Engineer: The target is a DUF2155 domain-containing protein from Paracoccaceae: MSVRSLAARAAACALAGALWFVPIDSQAQGTVVVVRNDRGGLLAERMREVARLRAQDARVEIRGRVCLSSCTMFLGVENVCVEPDVTFGFHGPTSYGRPLAPERFEAWSRIMAAHYPDERLRDWFLETGRHRIRGYYRVSGEQLIRMGMPRC

The starting design is a 69-residue minibinder: MEETRRALRRVIEALRRNPDASGSLAVELAVGLNRLYSSPDSTDEDRRFAREKFEVALEALLRRGDARA

Structure prediction before any mutation:
């Protein structure tokens, strides 16, 4: 015959009152993600990660010492902030350190740039930033803030 | 931006008909969806459309190999 097992759940509902204090302290009720010292990685995986954060309306806080390579794509999350002392490192896409064929280099460069909210940053990346594939062009969080990025 | 959504739907349909076609269609889709998501002129419907279609662009891009940065 059927089962009856709902008696033990009542205690968990008593803590719902505490949740009513959280929205103001936790910056609205959304997800907050701290990106700290991210050094990049696979572009498709980063693109998926950014898409997930966008879908959650997450707040992304870019903090720490560095945000390198595909980390810079987090700038494309609507609710993003940066710390002024973070070093943002821009360079072009590669195949594990080796040059991509021209068609793929163009494609992935355009994908990266499309994540940058400022038109000047996008244009600079496509004209200049992507062409360093070893090492980085460094831009500070302070410089990005002067260009319009929210300060954390 | 109904006109933009219509154009992007046509790209999605072209990719669906020939998944191994031009990689430039996959790139145009990804770039267009990002622009639609980020534009201050976009409505909630535009942003929802972009969020829902990102996976189509990603799958098409991955057929041509991933990259690193």
């Amino acid at each position: 015959m059927s089962v009856r097992s709902l008696a033990a759940r009542a205690a968990a509902c008593a803590l719902a009152g505490a949740l009513w204090f959280v929205p103001i302290d936790s910056q609205a009720q959304g997800t907050v993600v701290v990106v700290r010292n991210d050094r990049g990685g696979l572009l498709a995986e980063r693109m998926r990660e950014v898409a997930r954060l966008r879908a959650q309306d997450a707040r992304v806080e870019i903090r720490g010492r560095v945000c390198l390579s595909s980390c810079t794509m987090f700038l494309g999350v609507e609710n993003v902030c940066v710390e002024p002392d973070v070093t943002f490192g821009f360079h072009g896409p590669t195949s594990y350190g080796r040059p991509l064929a021209p068609e793929r280099f163009e494609a992935w460069s355009r994908i990266m740039a499309a994540h940058y909210p400022d038109e000047r940053l996008r244009d600079w990346f496509l004209e200049t930033g992507r062409h360093r594939i070893r090492g980085y062009y460094r831009v500070s969080g302070e410089q990005l803030i002067r260009m319009g990025m929210p300060r954390c | 931006m109904e006109e933009t959504r219509r154009a992007l739907r046509r790209v999605i349909e072209a990719l669906r008909r020939n998944p191994d076609a031009s990689g430039s269609l996959a790139v145009e889709l990804a770039v267009g969806l990002n622009r639609l998501y980020s534009s201050p002129d976009s409505t909630d419907e535009d942003r929802r459309f972009a969020r829902e279609k990102f996976e189509v662009a990603l799958e098409a891009l991955l057929r041509r190999g991933d990259a690193r940065a």

How does it sit?

Analyst: Its second and third helices lie against target helices carrying M47, R48, R110 and I111, while its tail hydrogen-bonds to the target backbone at G41, L43, S70 and T94. All structures and binding outcomes here are computed, not measured.

Engineer: What about Y to E at position 37 with L to T at position 61?

Analyst: Binder Y37 rests on target R54, and L61 on target M47, W108 and I111. The pair brings a large predicted loss. No reliable placement emerges; stripping away hydrophobic surface may be responsible.

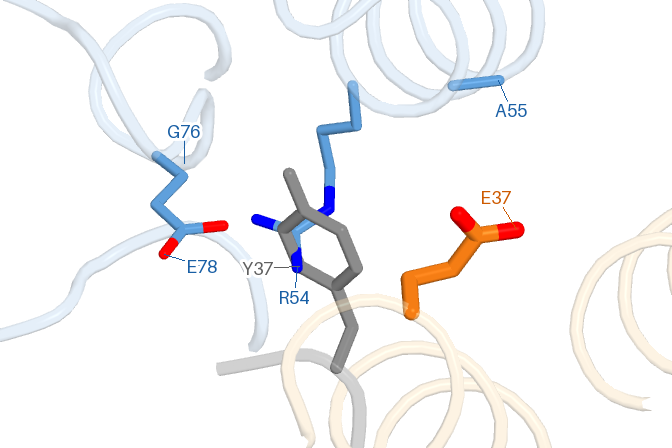
Y to E at position 37 near target R54 and E78, with the old side chain gray, the new orange and target residues blue. Throughout, dashed lines are the polar contacts of just the one model drawn; the text counts only contacts that most of the models share.

Engineer: And L to E at position 62?

Analyst: Binder L62, in the third helix, touches target A44. Computed binding goes up. Glutamate keeps that contact and adds a salt bridge to target R48, the likely benefit. This becomes the working design.

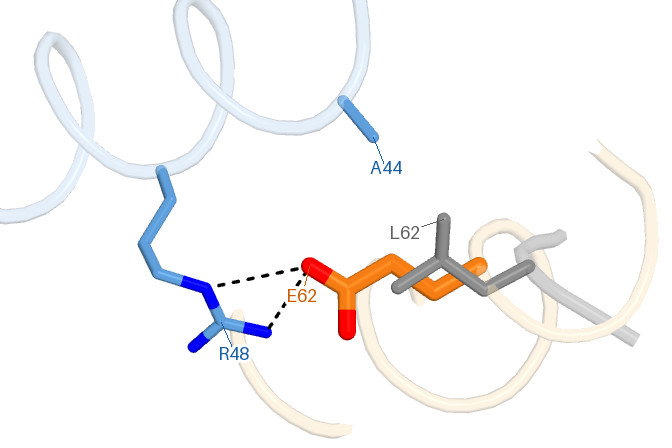
L to E at position 62, with target A44 and R48.

Engineer: L to W at position 61, with E to D at position 62?

Analyst: Binder L61 occupies the hydrophobic patch, and E62 pairs with target R48. Predicted affinity is lower. Tryptophan keeps the patch and adds target A107, but aspartate holds no lasting contact, perhaps being too short.

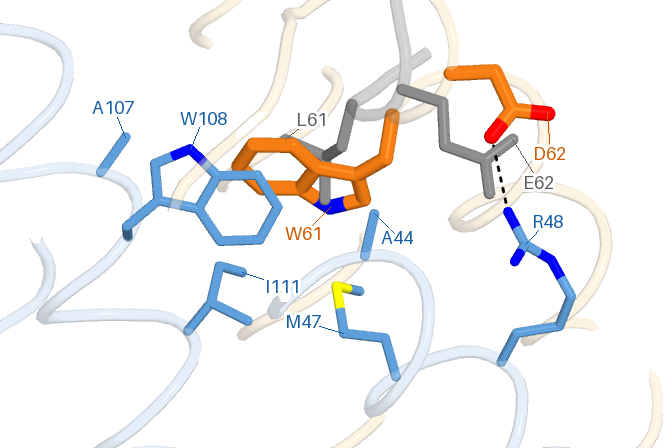
L to W at position 61 and E to D at position 62, with target M47, R48 and W108.

Engineer: What about L to Y at position 61 alone?

Analyst: Replacing the leucine against target M47, W108 and I111 is predicted to diminish binding sharply. The binder has no dependable placement, and the patch may accommodate a polar-tipped ring poorly.

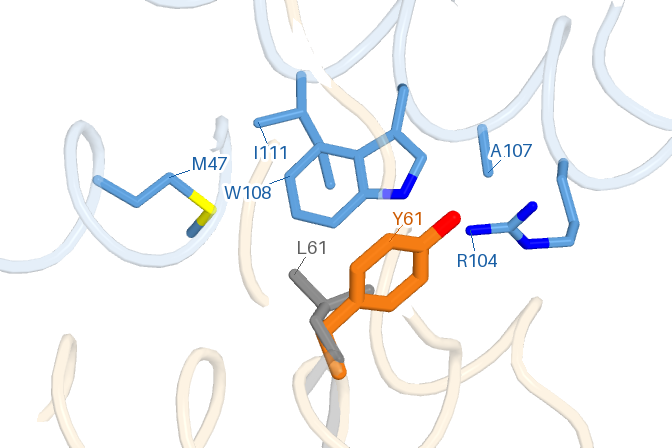
L to Y at position 61, with target M47, W108 and I111.

Engineer: N to D at position 34, plus D to F at position 66?

Analyst: Binder N34 hydrogen-bonds to target R54, while D66 bonds to target S95 and pairs with R104. Computed binding goes far down. The complex is too uncertain to interpret, though disturbing either polar site could matter.

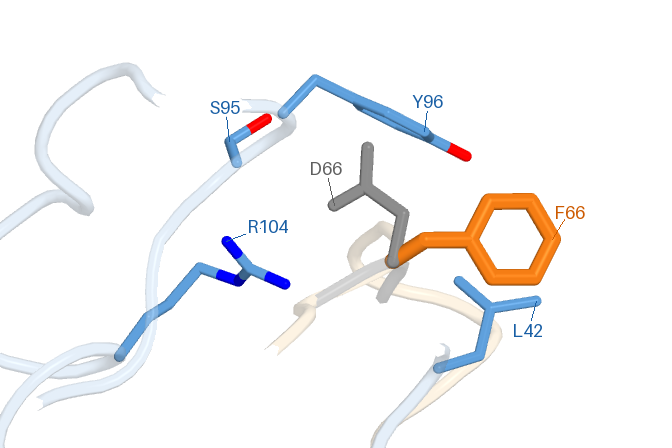
D to F at position 66, with target S95 and R104.

Engineer: R to H at position 35?

Analyst: Binder R35, in the second helix, lies against target R122 despite their like charges. The change is a predicted loss. Histidine makes no persistent contact, so arginine's reach may outweigh the repulsion.

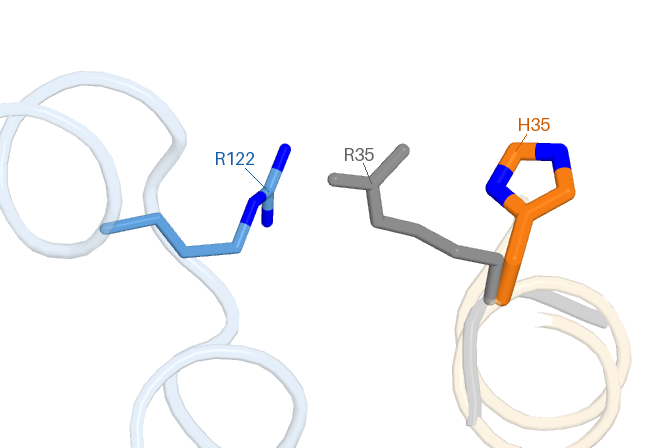
R to H at position 35, with target R122.

Engineer: How does V to F at position 27 fare?

Analyst: Binder V27, on the same helix, touches target A107 and I111. Predicted affinity is lower. The ring adds target W108, but binder D66 loses its links to target S95 and R104, suggesting that the bulk disturbs the tail.

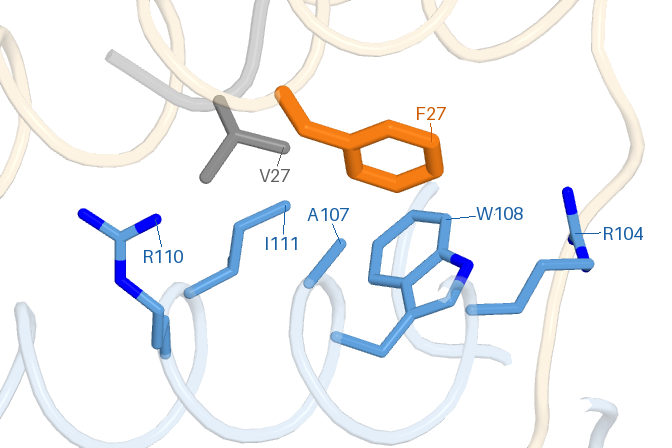
V to F at position 27, with target A107, W108 and I111.

Engineer: V to E at position 31, with R to L at position 35?

Analyst: The old residues rest on target R110 and R122, respectively. This design is predicted to be very damaging. Glutamate pairs with R110 and leucine still meets R122, but the binder shifts and its E28 loses a salt bridge to R110. The new bridge may merely replace the old.

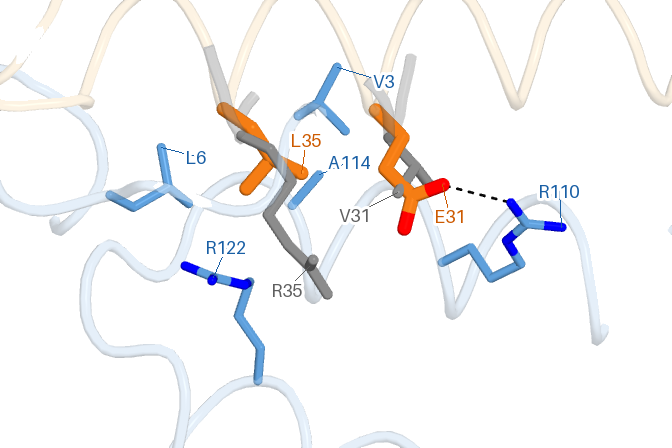
V to E at position 31 and R to L at position 35, with target R110 and R122.

Engineer: A to L at position 67?

Analyst: In the tail, A67 touches target L100 and W108 and shares a backbone hydrogen bond with target L43. Computed binding goes down. Leucine keeps the packing but loses that bond, probably because its bulk displaces the backbone.

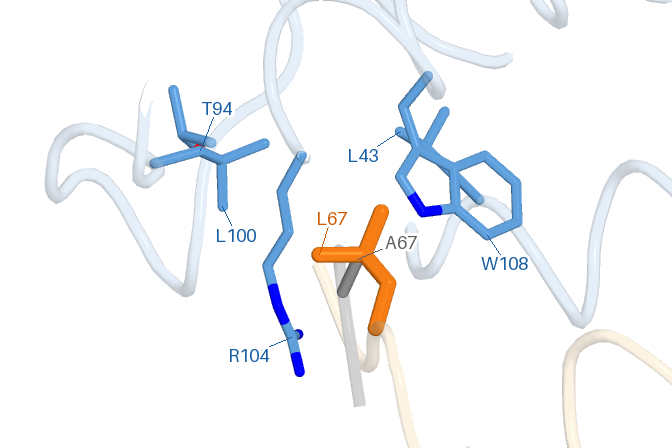
A to L at position 67 near target L43, L100 and W108, with the old binder laid onto the new pose.

Engineer: D to H at position 66?

Analyst: Binder D66 engages target S95 and R104. The predicted loss is large. Histidine only rests on target L42, and the second helix loses contacts with target R110 and A114. A ring may fit this loop poorly.

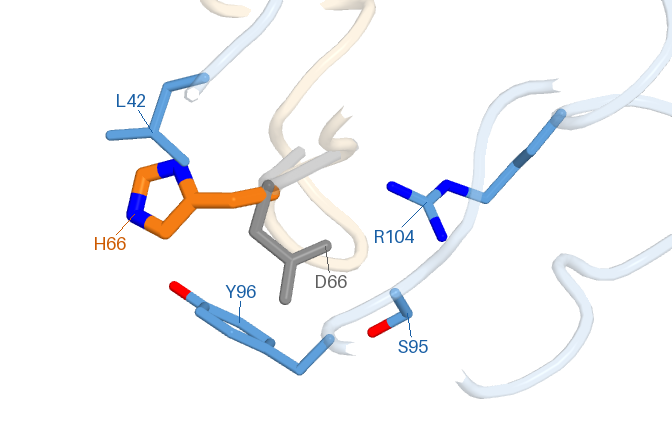
D to H at position 66, with target L42, S95 and R104.

Engineer: F to Y at position 54, with D to N at position 66?

Analyst: Binder F54 lies on target A51 and R54, and D66 again meets target S95 and R104. The pair is predicted to boost binding. Tyrosine touches target M47 and A51 and hydrogen-bonds to H115. Asparagine bonds to target E45 and the backbone of L43 and A44. Both add hydrogen-bond donors, so either could be responsible, and both join the working design.

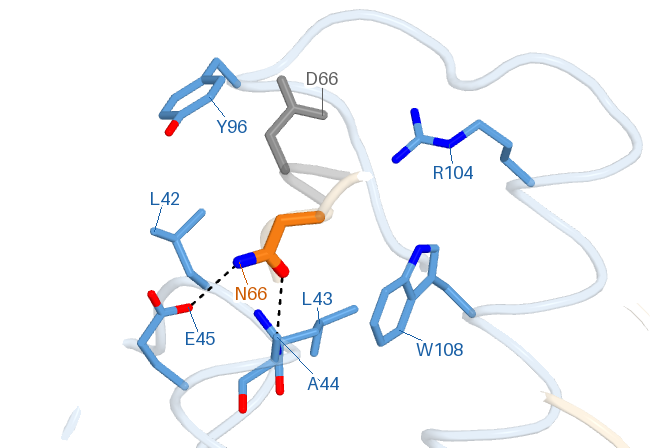
D to N at position 66, with target L43, A44 and E45.

Engineer: E to A at position 62, and A to M at position 67?

Analyst: Binder E62 pairs with target R48, and A67 bonds to target L43. Predicted affinity falls. Alanine only grazes R48, while methionine meets target R104 and W108 without the backbone bond. Either missing link could explain it.

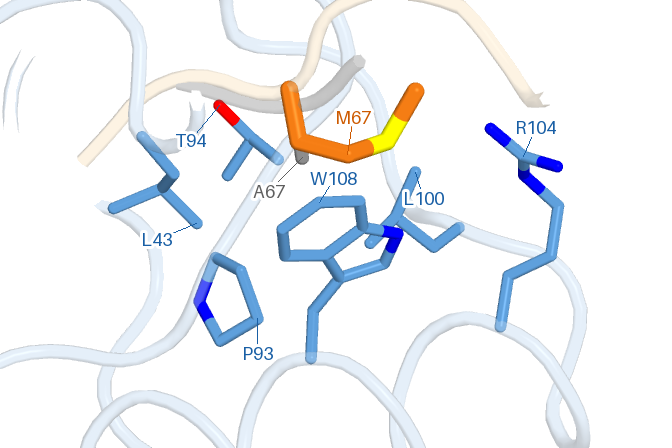
A to M at position 67, with target L43, R104 and W108.

Engineer: Y to F at position 54, with L to E at position 58?

Analyst: Binder Y54 bonds to target H115, and L58 covers target A44, M47 and R48. Computed binding drops steeply. Phenylalanine cannot make that bond, and glutamate loses A44 while putting charge beside M47. Both plausibly contribute.

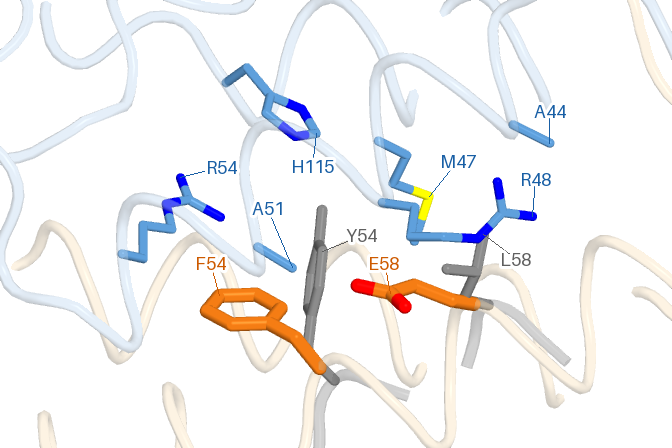
Y to F at position 54 and L to E at position 58, with target M47, R48 and H115.

Engineer: A to W at position 30, plus A to H at position 69?

Analyst: Binder A30 just brushes target M47 and I111. Its terminal A69 nestles against target L43 and M112, with backbone bonds to G41 and S70. Predicted affinity is much lower. No convincing arrangement appears; crowding at either site is possible.

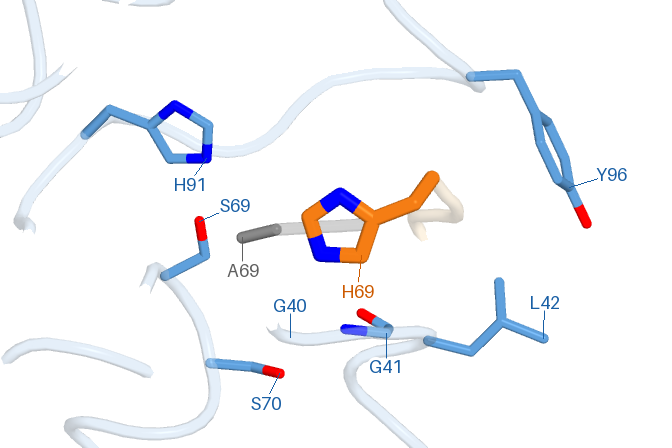
A to H at position 69, laid onto the earlier design's pose near target G41 and S70.

Engineer: R to L at position 35, with Y to P at position 37?

Analyst: The old residues now hydrogen-bond to the target backbone at A114 and E78, respectively. The result is a large predicted loss, with no trustworthy placement. Neither new side chain can form such bonds, and proline may distort the helix.

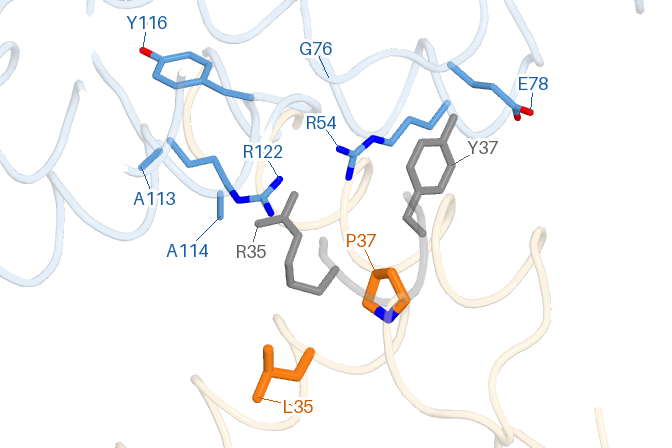
R to L at position 35 and Y to P at position 37, laid onto the earlier design's pose near target E78, A114 and R122.

Engineer: A to K at position 67, and R to D at position 68?

Analyst: Binder A67 meets target L43, L100 and W108, while R68 touches target G41, L42 and Y96 and bonds to T94. The changes are predicted to diminish binding greatly. Aspartate takes over alanine's contacts and pairs with target R104, while lysine moves to Y96. The tail appears to slip out of register.

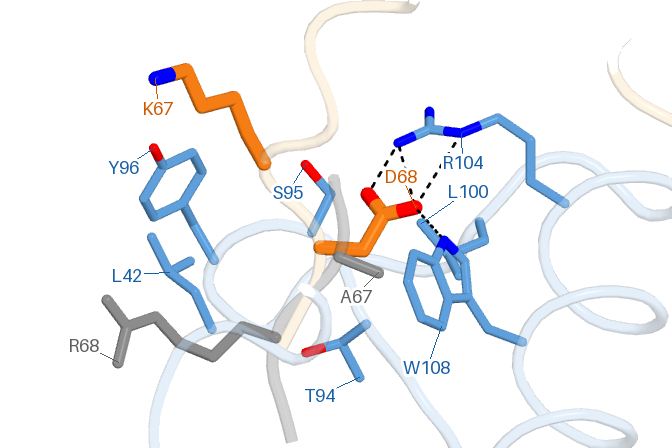
A to K at position 67 and R to D at position 68, with target Y96, R104 and W108.

Engineer: L to D at position 61, with A to R at position 69?

Analyst: Binder L61 sits on target M47, W108 and I111, and A69 on target L43 and M112. Computed binding goes far down. The new contacts are uncertain, but burying charge at either hydrophobic site is probably costly.

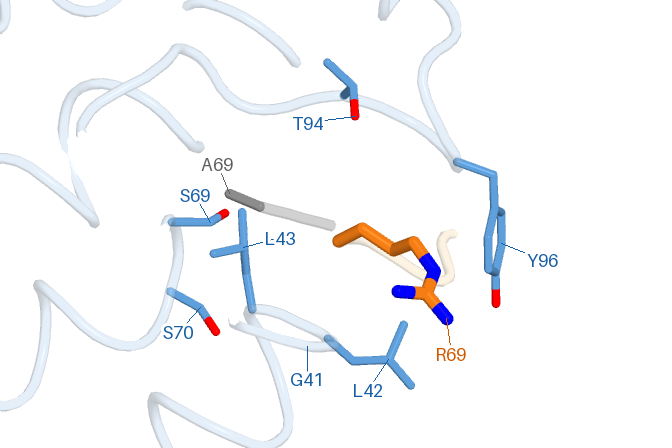
A to R at position 69, with target G41, L43 and S70.

Engineer: L to V at position 58, with R to Y at position 68?

Analyst: Binder L58 touches target A44, M47 and R48, and R68 lies along target G41, L42, T94 and Y96. This is a predicted gain, and both changes enter the working design. Valine keeps leucine's partners. Tyrosine loses Y96 but adds backbone bonding to T94, and binder G65 now bonds to target R104 and W108. The tail may seat better, though neither change can be credited alone.

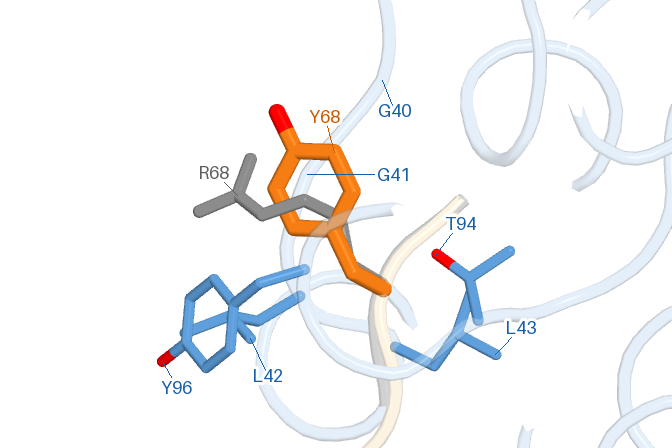
R to Y at position 68, with target G41, L42 and T94.

Engineer: Which design is best overall?

Analyst: That one, with predicted affinity far above the start. It carries Y54, V58, E62, N66 and Y68: MEETRRALRRVIEALRRNPDASGSLAVELAVGLNRLYSSPDSTDEDRRFAREKYEVAVEALERRGNAYA

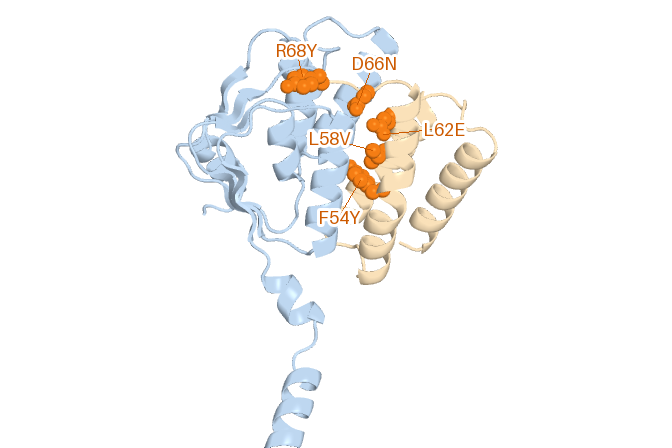
The final complex, with the target pale blue, the binder pale orange and side chains that differ from the start as orange spheres.

Engineer: What does this target want from a binder?

Analyst: The predictions favor moderately sized aliphatic side chains at binder positions 27, 58 and 61, covering the target surface around M47, A107 and W108. Around these, they favor binder E62 reaching target R48, and keeping binder N34, R35 and Y37. Binder Y54 and N66 are favored together, bonding to target H115 and E45, respectively.

The tail appears to hold through its backbone, with small alanines at positions 67 and 69 and room for tyrosine at 68. The predictions argue against charge on the hydrophobic patches, rings at positions 27, 61 or 66, and bulk that pulls the tail from its backbone partners.